Editing a nanobody against a NifB/NifX family protein

The target was a NifB/NifX family molybdenum-iron cluster-binding protein: MTRVCVPTAGPGGLEDAVGEHFGRVPTYTIFDSGTRKVEIVGNTSEHAGGSGLPADILSKLNINVLLCRGAGRRALDIFGNNGIEVCIGVDGTAGEAIYAWKAGTLSSASNADACQQHAFHDHTKDET

The starting nanobody, numbered sequentially rather than by an antibody scheme, was: QVQLQESGGGLVQPGGSLRLSCSASGSNISNYDMGWYRQALGKQRELVANINFLDLTKYIDSVKGRFTISRDNAKNMVYLQMNSLKPEDTAVYFCNAVNVDGRSPPRKYSYWGQGTQVTVSS

Predicted complex (target, then binder):
């Protein structure tokens, strides 16, 4: 079983948009690959201005994979220390991100990639 | 690995309804994208409706609001409910399965049924 998390820009769910930054979203949408169920979790760091680093808070949600547009070096270190794989280069909706993860078309991030190259975020604006 | 068999086609008057069924065997379709395509005489096969492994649906514009794709993974079945049928919906309808699992690549990714004829009398 794999719990796959997408930071979502609105109320959450598969049709909600992937948030611009994993820590600055109102919700997280979590897909459990074993049960095939979708769970929506509120972002406590977003509401309170954060009592700790967003990566620390998110790491406590019992997730295995984070699908996001990008993450900084400190965040990737925290995720890595907690056994969370981070995949970047996602766009569109949470459902589209999870689909790309299932299809094996996403890449795992490294600290170097995250710090210097949000290539998907900056370069994925196709002409329609 | 996956065998698909369509049923439920037939002759219907304009404005009528039909429900197409696609029975899958050989593999569980829960991790597949399932779809309905159609091919009218003398034309290319075109997508009609798709339901991905997350149960998210897509339709071509000409059938939106009239057609509904659904799936029952426990029964290994896919359905197309067709309402408000028009003569331009006349075609052979094909069920399609696409394996999207990039972690365990199969020998073959895509499977087709033999098709079922839908005729909407003008």
């Amino acid at each position: 079983m794999t719990r796959v998390c997408v930071p979502t820009a609105g109320p959450g769910g598969l049709e909600d948009a992937v948030g611009e930054h994993f820590g600055r979203v109102p919700t997280y949408t979590i897909f459990d690959s074993g049960t095939r169920k979708v769970e929506i979790v509120g972002n406590t760091s977003e509401h309170a201005g954060g009592s700790g680093l967003p990566a620390d808070i998110l790491s406590k949600l019992n997730i295995n994979v984070l699908l996001c547009r990008g993450a900084g070096r400190r965040a990737l270190d925290i995720f890595g220390n907690n056994g969370i794989e981070v995949c970047i280069g996602v766009d569109g909706t949470a459902g589209e991100a999870i689909y790309a993860w299932k299809a094996g078309t996403l890449s795992s991030a490294s600290n170097a990639d995250a710090c210097q190259q949000h290539a998907f975020h900056d370069h994925t604006k196709d002409e329609t | 690995q996956v065998q698909l068999q369509e049923s439920g086609g037939g002759l219907v008057q304009p404005g009528g309804s039909l429900r197409l069924s696609c029975s899958a065997s050989g593999s569980n379709i829960s991790n597949y994208d399932m779809g309905w395509y159609r091919q009218a005489l003398g034309k290319q096969r075109e997508l009609v409706a798709n339901i991905n492994f997350l149960d998210l649906t897509k339709y071509i514009d000409s059938v939106k609001g009239r057609f509904t794709i659904s799936r029952d993974n426990a029964k290994n079945m896919v359905y197309l409910q067709m309402n408000s049928l028009k003569p331009e919906d006349t075609a052979v309808y094909f069920c399609n399965a696409v394996n999207v699992d990039g972690r365990s690549p199969p020998r073959k990714y895509s499977y087709w049924g033999q098709g079922t004829q839908v005729t909407v009398s003008s």

All structures and effects on binding here are a prediction model's estimates, not measurements.

1. For Phe53→Arg, the call was that predicted binding fell sharply. In the starting design, this CDR2 phenylalanine lay against the target's Phe31, Tyr99 and Lys102, and its backbone hydrogen-bonded to target Arg36. The candidate had no reliable pose. Arginine probably suited the site poorly because it gave up the ring and brought positive charge close to a lysine and another arginine.

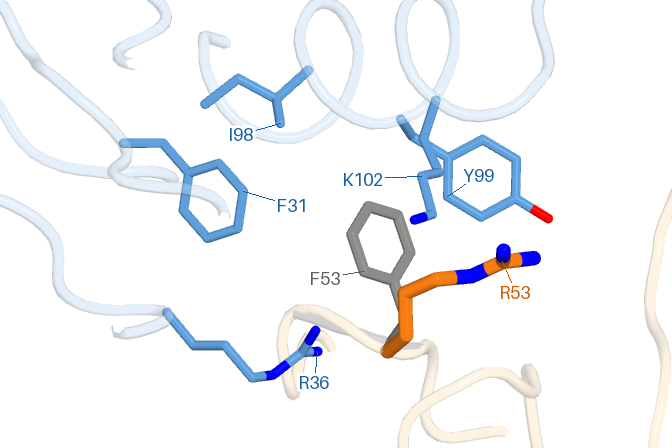
Phe53→Arg laid onto the earlier pose near target Phe31, Arg36, Tyr99 and Lys102, with the old side chain gray, the new one orange and target residues blue. In every panel, a dashed line is a polar contact in that particular model; some don't hold up in repeat predictions, and the text doesn't count them.

2. With Phe53→Gly and Asp101→Glu, the binder was predicted to rank far below the working design, still the starting sequence. Glycine removed the ring altogether, while glutamate lengthened a CDR3 side chain that had formed a salt bridge with target Lys102. No convincing complex emerged. Lost aromatic packing was a plausible cause, though the edits could not be separated.

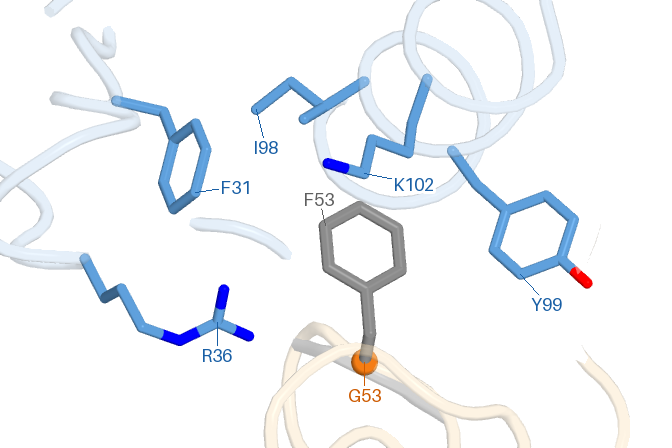
Phe53→Gly overlaid on the earlier pose, with target Phe31, Arg36, Ile98, Tyr99 and Lys102.

3. Carrying Leu56→Gln, the binder was expected to attach about as firmly as before. The CDR2 leucine had rested against target Leu14, in a loop. Glutamine kept that contact and added a hydrogen bond to target Glu15, while binder Asn31 settled against target Lys102. The position seemed to tolerate a polar group, but the edit brought no net gain and was not kept.

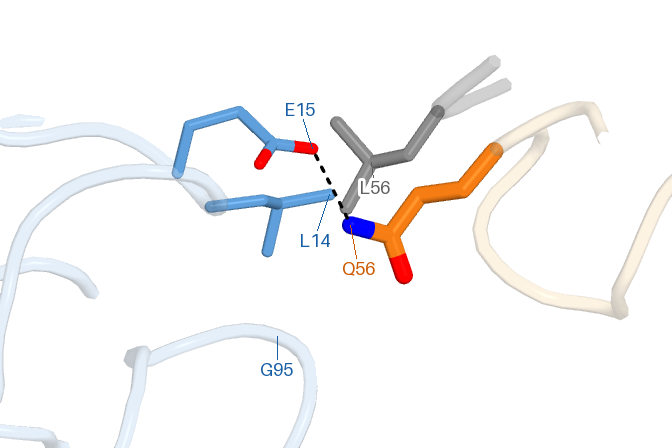
Leu56→Gln beside target Leu14, Glu15 and Gly95.

4. With Phe53→Leu in place, modelled binding was far weaker than for the working design, and the nanobody could not be placed with confidence. Leucine was hydrophobic too, so that property alone appeared insufficient. The patch formed by target Phe31, Tyr99 and Lys102 probably needed the broad, flat face of a ring.

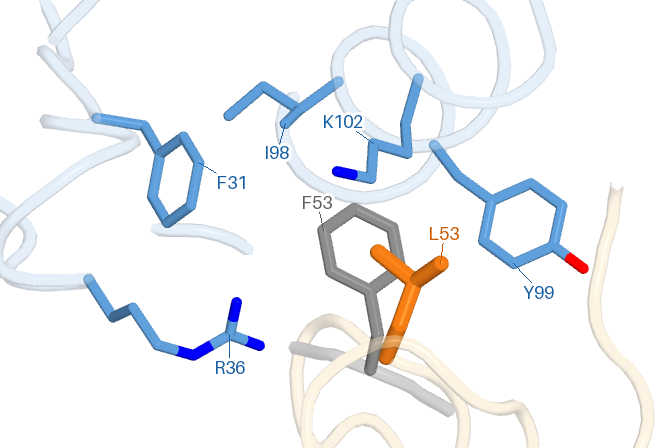
Phe53→Leu superimposed on the earlier pose, among target Phe31, Arg36, Ile98, Tyr99 and Lys102.

5. When Asn52→Tyr and Leu54→Ile were introduced, predicted binding was greatly weakened. In CDR2, Asn52 had leaned on target Tyr99, and Leu54 had nestled against target Phe31 and the helix residues Gly95 and Ile98. The candidate lacked a dependable pose. Tyrosine added bulk and isoleucine moved a branch closer to the backbone, and either could have spoiled a close fit.

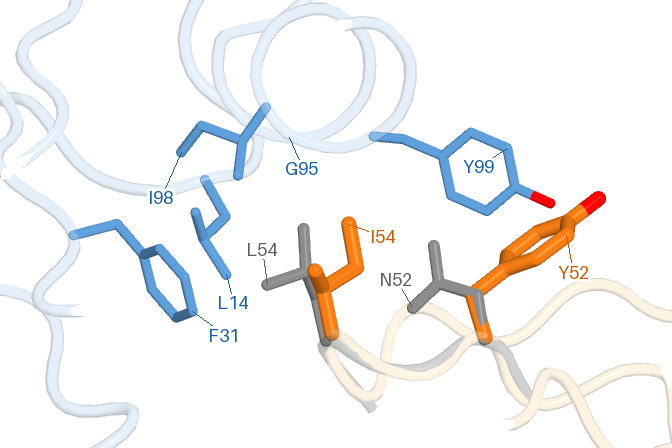
Leu54→Ile and Asn52→Tyr laid onto the earlier pose, with target Leu14, Phe31, Gly95, Ile98 and Tyr99.

6. The prediction for Ser30→Pro with Val100→Gly was that binding stayed flat. In CDR1, proline preserved serine's backbone hydrogen bond to target Arg36 and also packed against it. In CDR3, glycine gave up valine's contact with target Tyr99 and only grazed Lys102.

The pose shifted: binder Asn31 and Asn99 gained hydrogen bonds to target Lys102, Asn31 through a backbone interaction, while binder Gly102 lost its own. Asn31 also reached target Phe120. Gains and losses may have cancelled, and neither edit was retained.

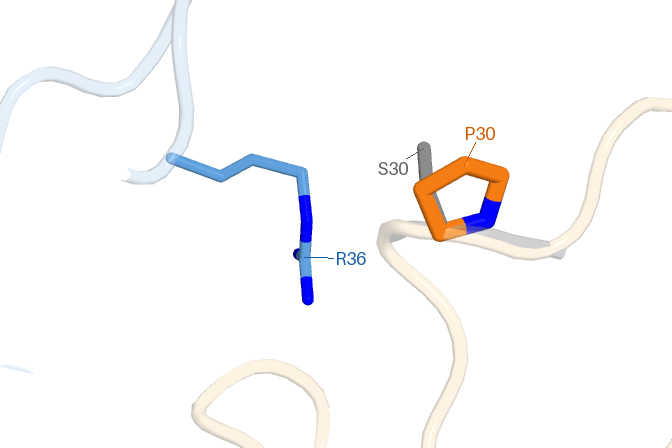
Ser30→Pro next to target Arg36, with the old binder laid onto the new pose.

7. With Leu54→Asn and Arg103→Ser, the binder likely ranked far below the working design. Asparagine put a polar amide where leucine had met target Phe31, Gly95 and Ile98. Serine shortened a CDR3 arginine that had only brushed target Trp101 and Lys102. No trustworthy pose was found. Leucine's closer contacts made its loss the likelier cause, but this pair could not establish that.

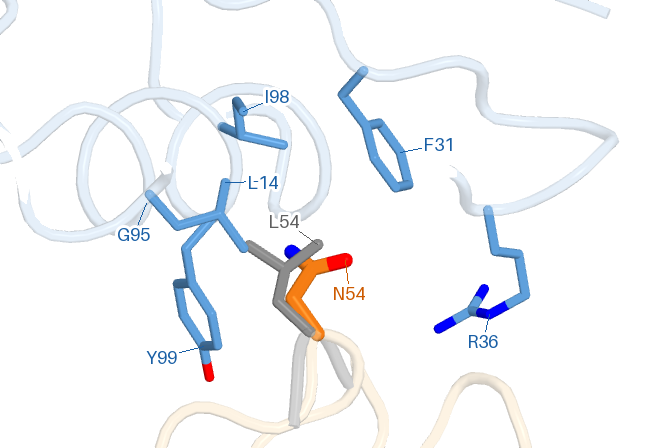
Leu54→Asn overlaid on the earlier pose, near target Leu14, Phe31, Arg36, Gly95, Ile98 and Tyr99.

8. Carrying Leu54→Asn alone, the binder was expected to attach far less firmly, again without a credible pose. This edit was therefore enough to cause a drop like the previous one. Asparagine is close to leucine in size, but its amide would probably have shed water without finding good hydrogen-bond partners on this nonpolar patch.

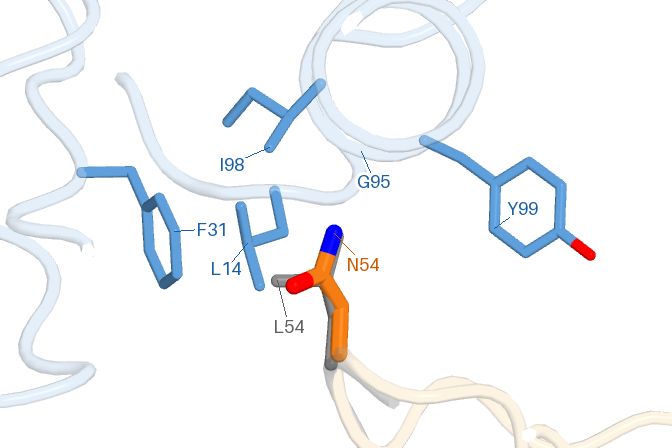
Leu54→Asn on the earlier pose, facing target Leu14, Phe31, Gly95, Ile98 and Tyr99.

9. With Asn52→Lys in place, computed binding was weaker than for the working design. Asparagine had packed against target Tyr99, whereas lysine made only glancing contact. Binder Asn31 gained packing and a hydrogen bond with target Lys102, but this evidently did not compensate. A compact side chain seemed to fit beside the tyrosine better than a long, charged one.

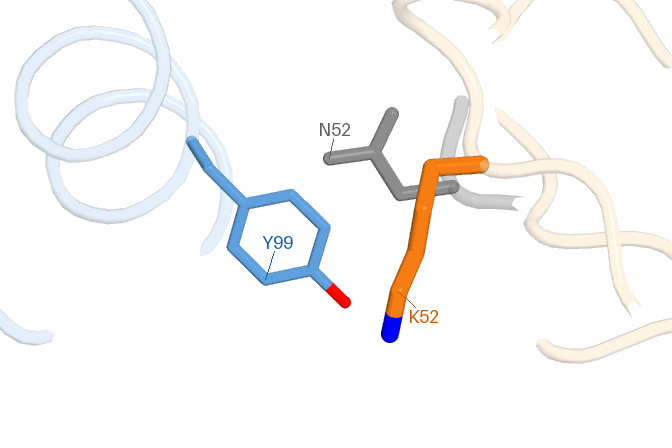
Asn52→Lys beside target Tyr99.

10. When Leu54→Ile and Gly102→Glu were introduced, modelled binding was severely weakened and no reliable pose remained. Isoleucine reshaped the side chain facing target Phe31, Gly95 and Ile98. Binder Gly102 had made a backbone-to-backbone hydrogen bond with target Lys102, and glutamate may have restricted the CDR3 conformation that allowed it. Isoleucine had now appeared in two poor candidates, but never alone, so its role stayed uncertain.

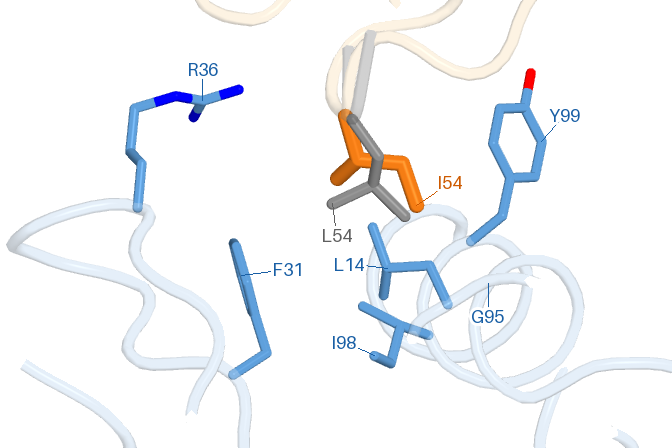
Leu54→Ile superimposed on the earlier pose, with target Leu14, Phe31, Arg36, Gly95, Ile98 and Tyr99.

11. For Asp33→Tyr with Val100→Phe, the call was a steep fall in predicted binding. Both original residues had touched target Tyr99, with the CDR1 aspartate also hydrogen-bonding to it. The candidate could not be positioned confidently. The larger rings may have crowded the tyrosine or disrupted that bond, though neither edit could be singled out.

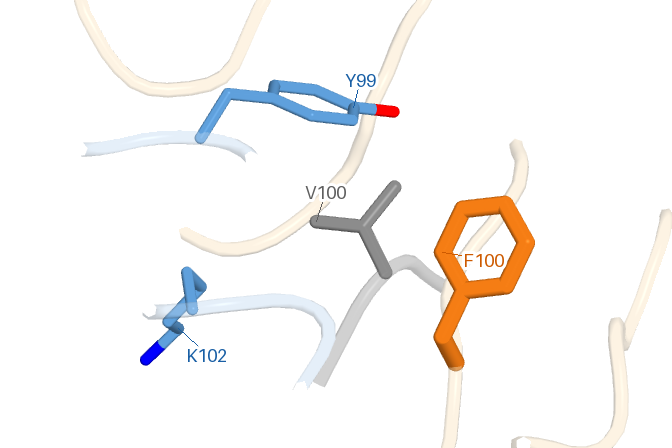
Val100→Phe laid onto the earlier pose, near target Tyr99 and Lys102.

12. With Asn28→Ser, the binder was predicted to rank above the working design. Neither asparagine nor serine made lasting contact with the target from this CDR1 position, so the contacts did not explain the gain. An indirect effect on loop shape was possible. This candidate became the working design.

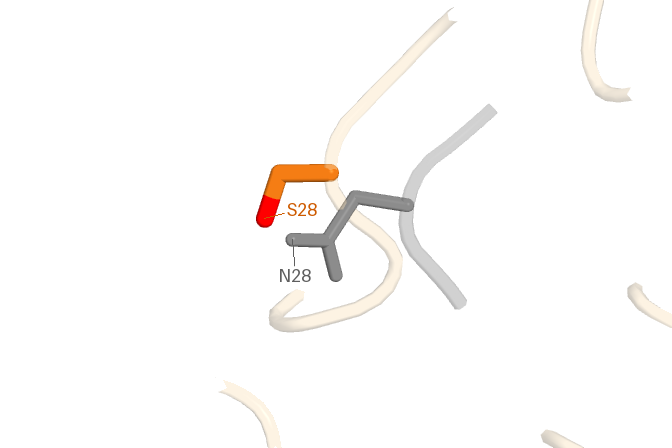
Asn28→Ser, with no target residue close enough to be drawn.

13. Carrying Asn31→Asp and Val100→Asn on top of Ser28, the binder was expected to attach more firmly. In the working design, Asn31 had only skimmed target Arg36 and Lys102, whereas aspartate made a backbone hydrogen bond with Lys102. Its negative charge may also have suited these basic neighbors. Asn100 traded valine's packing on target Tyr99 for light contact with Tyr99, Lys102 and Ala103.

The pose moved, and binder Asn99 gained a hydrogen bond to target Lys102. Salt bridges were lost between binder Asp101 and target Lys102, and between binder Arg103 and target Glu85. The gain belonged to the pair of edits, and both were carried forward.

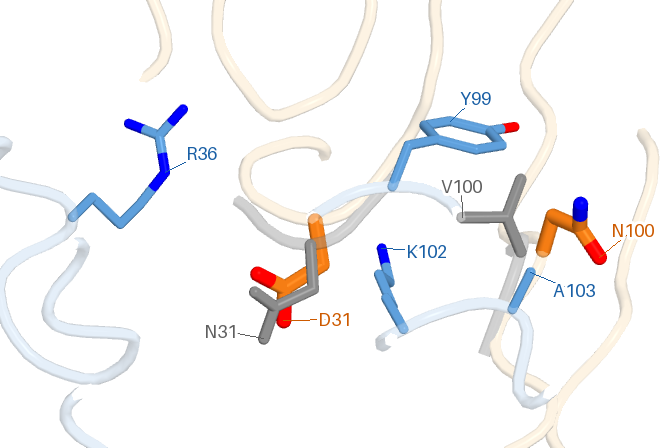
Val100→Asn and Asn31→Asp, with target Arg36, Tyr99, Lys102 and Ala103.

14. With Phe53→Gln and Arg103→Gln in place, predicted binding was far weaker than for the new working design. Phe53 had still been seated on target Phe31, Tyr99 and Lys102, and Arg103 had by now come to rest on target Trp101 and Lys102. No convincing pose survived. The result matched the earlier losses of the ring, although the shorter, uncharged residue at 103 may have contributed.

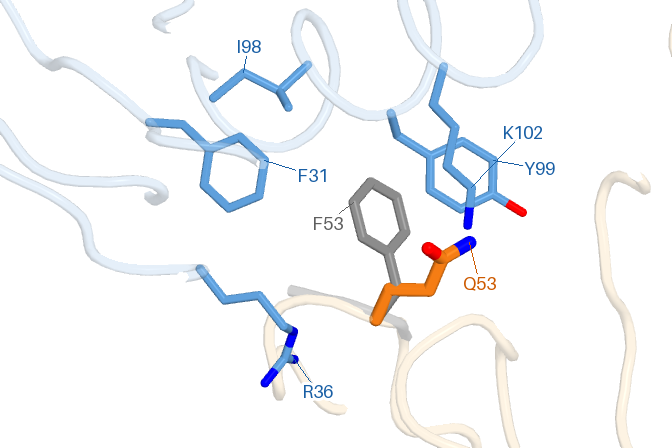
Phe53→Gln overlaid on the earlier pose, among target Phe31, Arg36, Ile98, Tyr99 and Lys102.

15. When Asp33→Tyr was introduced on its own, computed binding was greatly weakened, with no dependable pose. Aspartate had both packed against target Tyr99 and hydrogen-bonded to it. A bulky ring probably could not reproduce the short carboxylate's geometry. This suggested that the same edit could account for candidate 11, leaving the effect of Val100→Phe unknown.

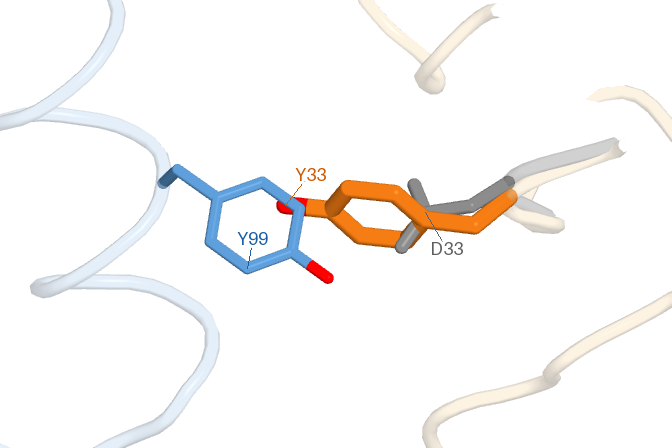
Asp33→Tyr laid onto the earlier pose beside target Tyr99.

The best design overall was candidate 13, which carried Asn28→Ser, Asn31→Asp and Val100→Asn. It had a confidently modelled interface and was predicted to bind far better than the starting nanobody.

Its sequence was: QVQLQESGGGLVQPGGSLRLSCSASGSSISDYDMGWYRQALGKQRELVANINFLDLTKYIDSVKGRFTISRDNAKNMVYLQMNSLKPEDTAVYFCNAVNNDGRSPPRKYSYWGQGTQVTVSS

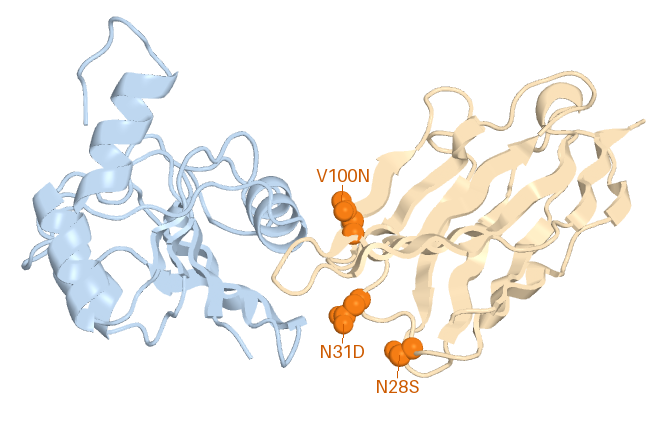
The whole final complex, with the target pale blue, the binder pale orange and side chains that differ from the start as orange spheres.

For this target, the predictions favored a nonpolar CDR2 core: an aromatic Phe53 against target Phe31, Tyr99 and Lys102, and Leu54 against target Phe31, Gly95 and Ile98. Around target Tyr99 they favored compact polar side chains, namely the binder's hydrogen-bonding Asp33 and its Asn52. Target Lys102 was the other focus, held by hydrogen bonds from binder Asp31, Asn99 and the Gly102 backbone, and by packing from Asp101 and Arg103. The salt bridge to that lysine appeared dispensable.

There was more latitude at binder position 56, which accepted leucine or glutamine, and at positions 30 and 100, though those changed only in paired edits. Ser28 was favored for reasons the contacts did not reveal. The predictions argued against removing the ring at binder position 53, or placing a polar residue at 54, a bulky ring at 33 or a long, charged side chain at 52.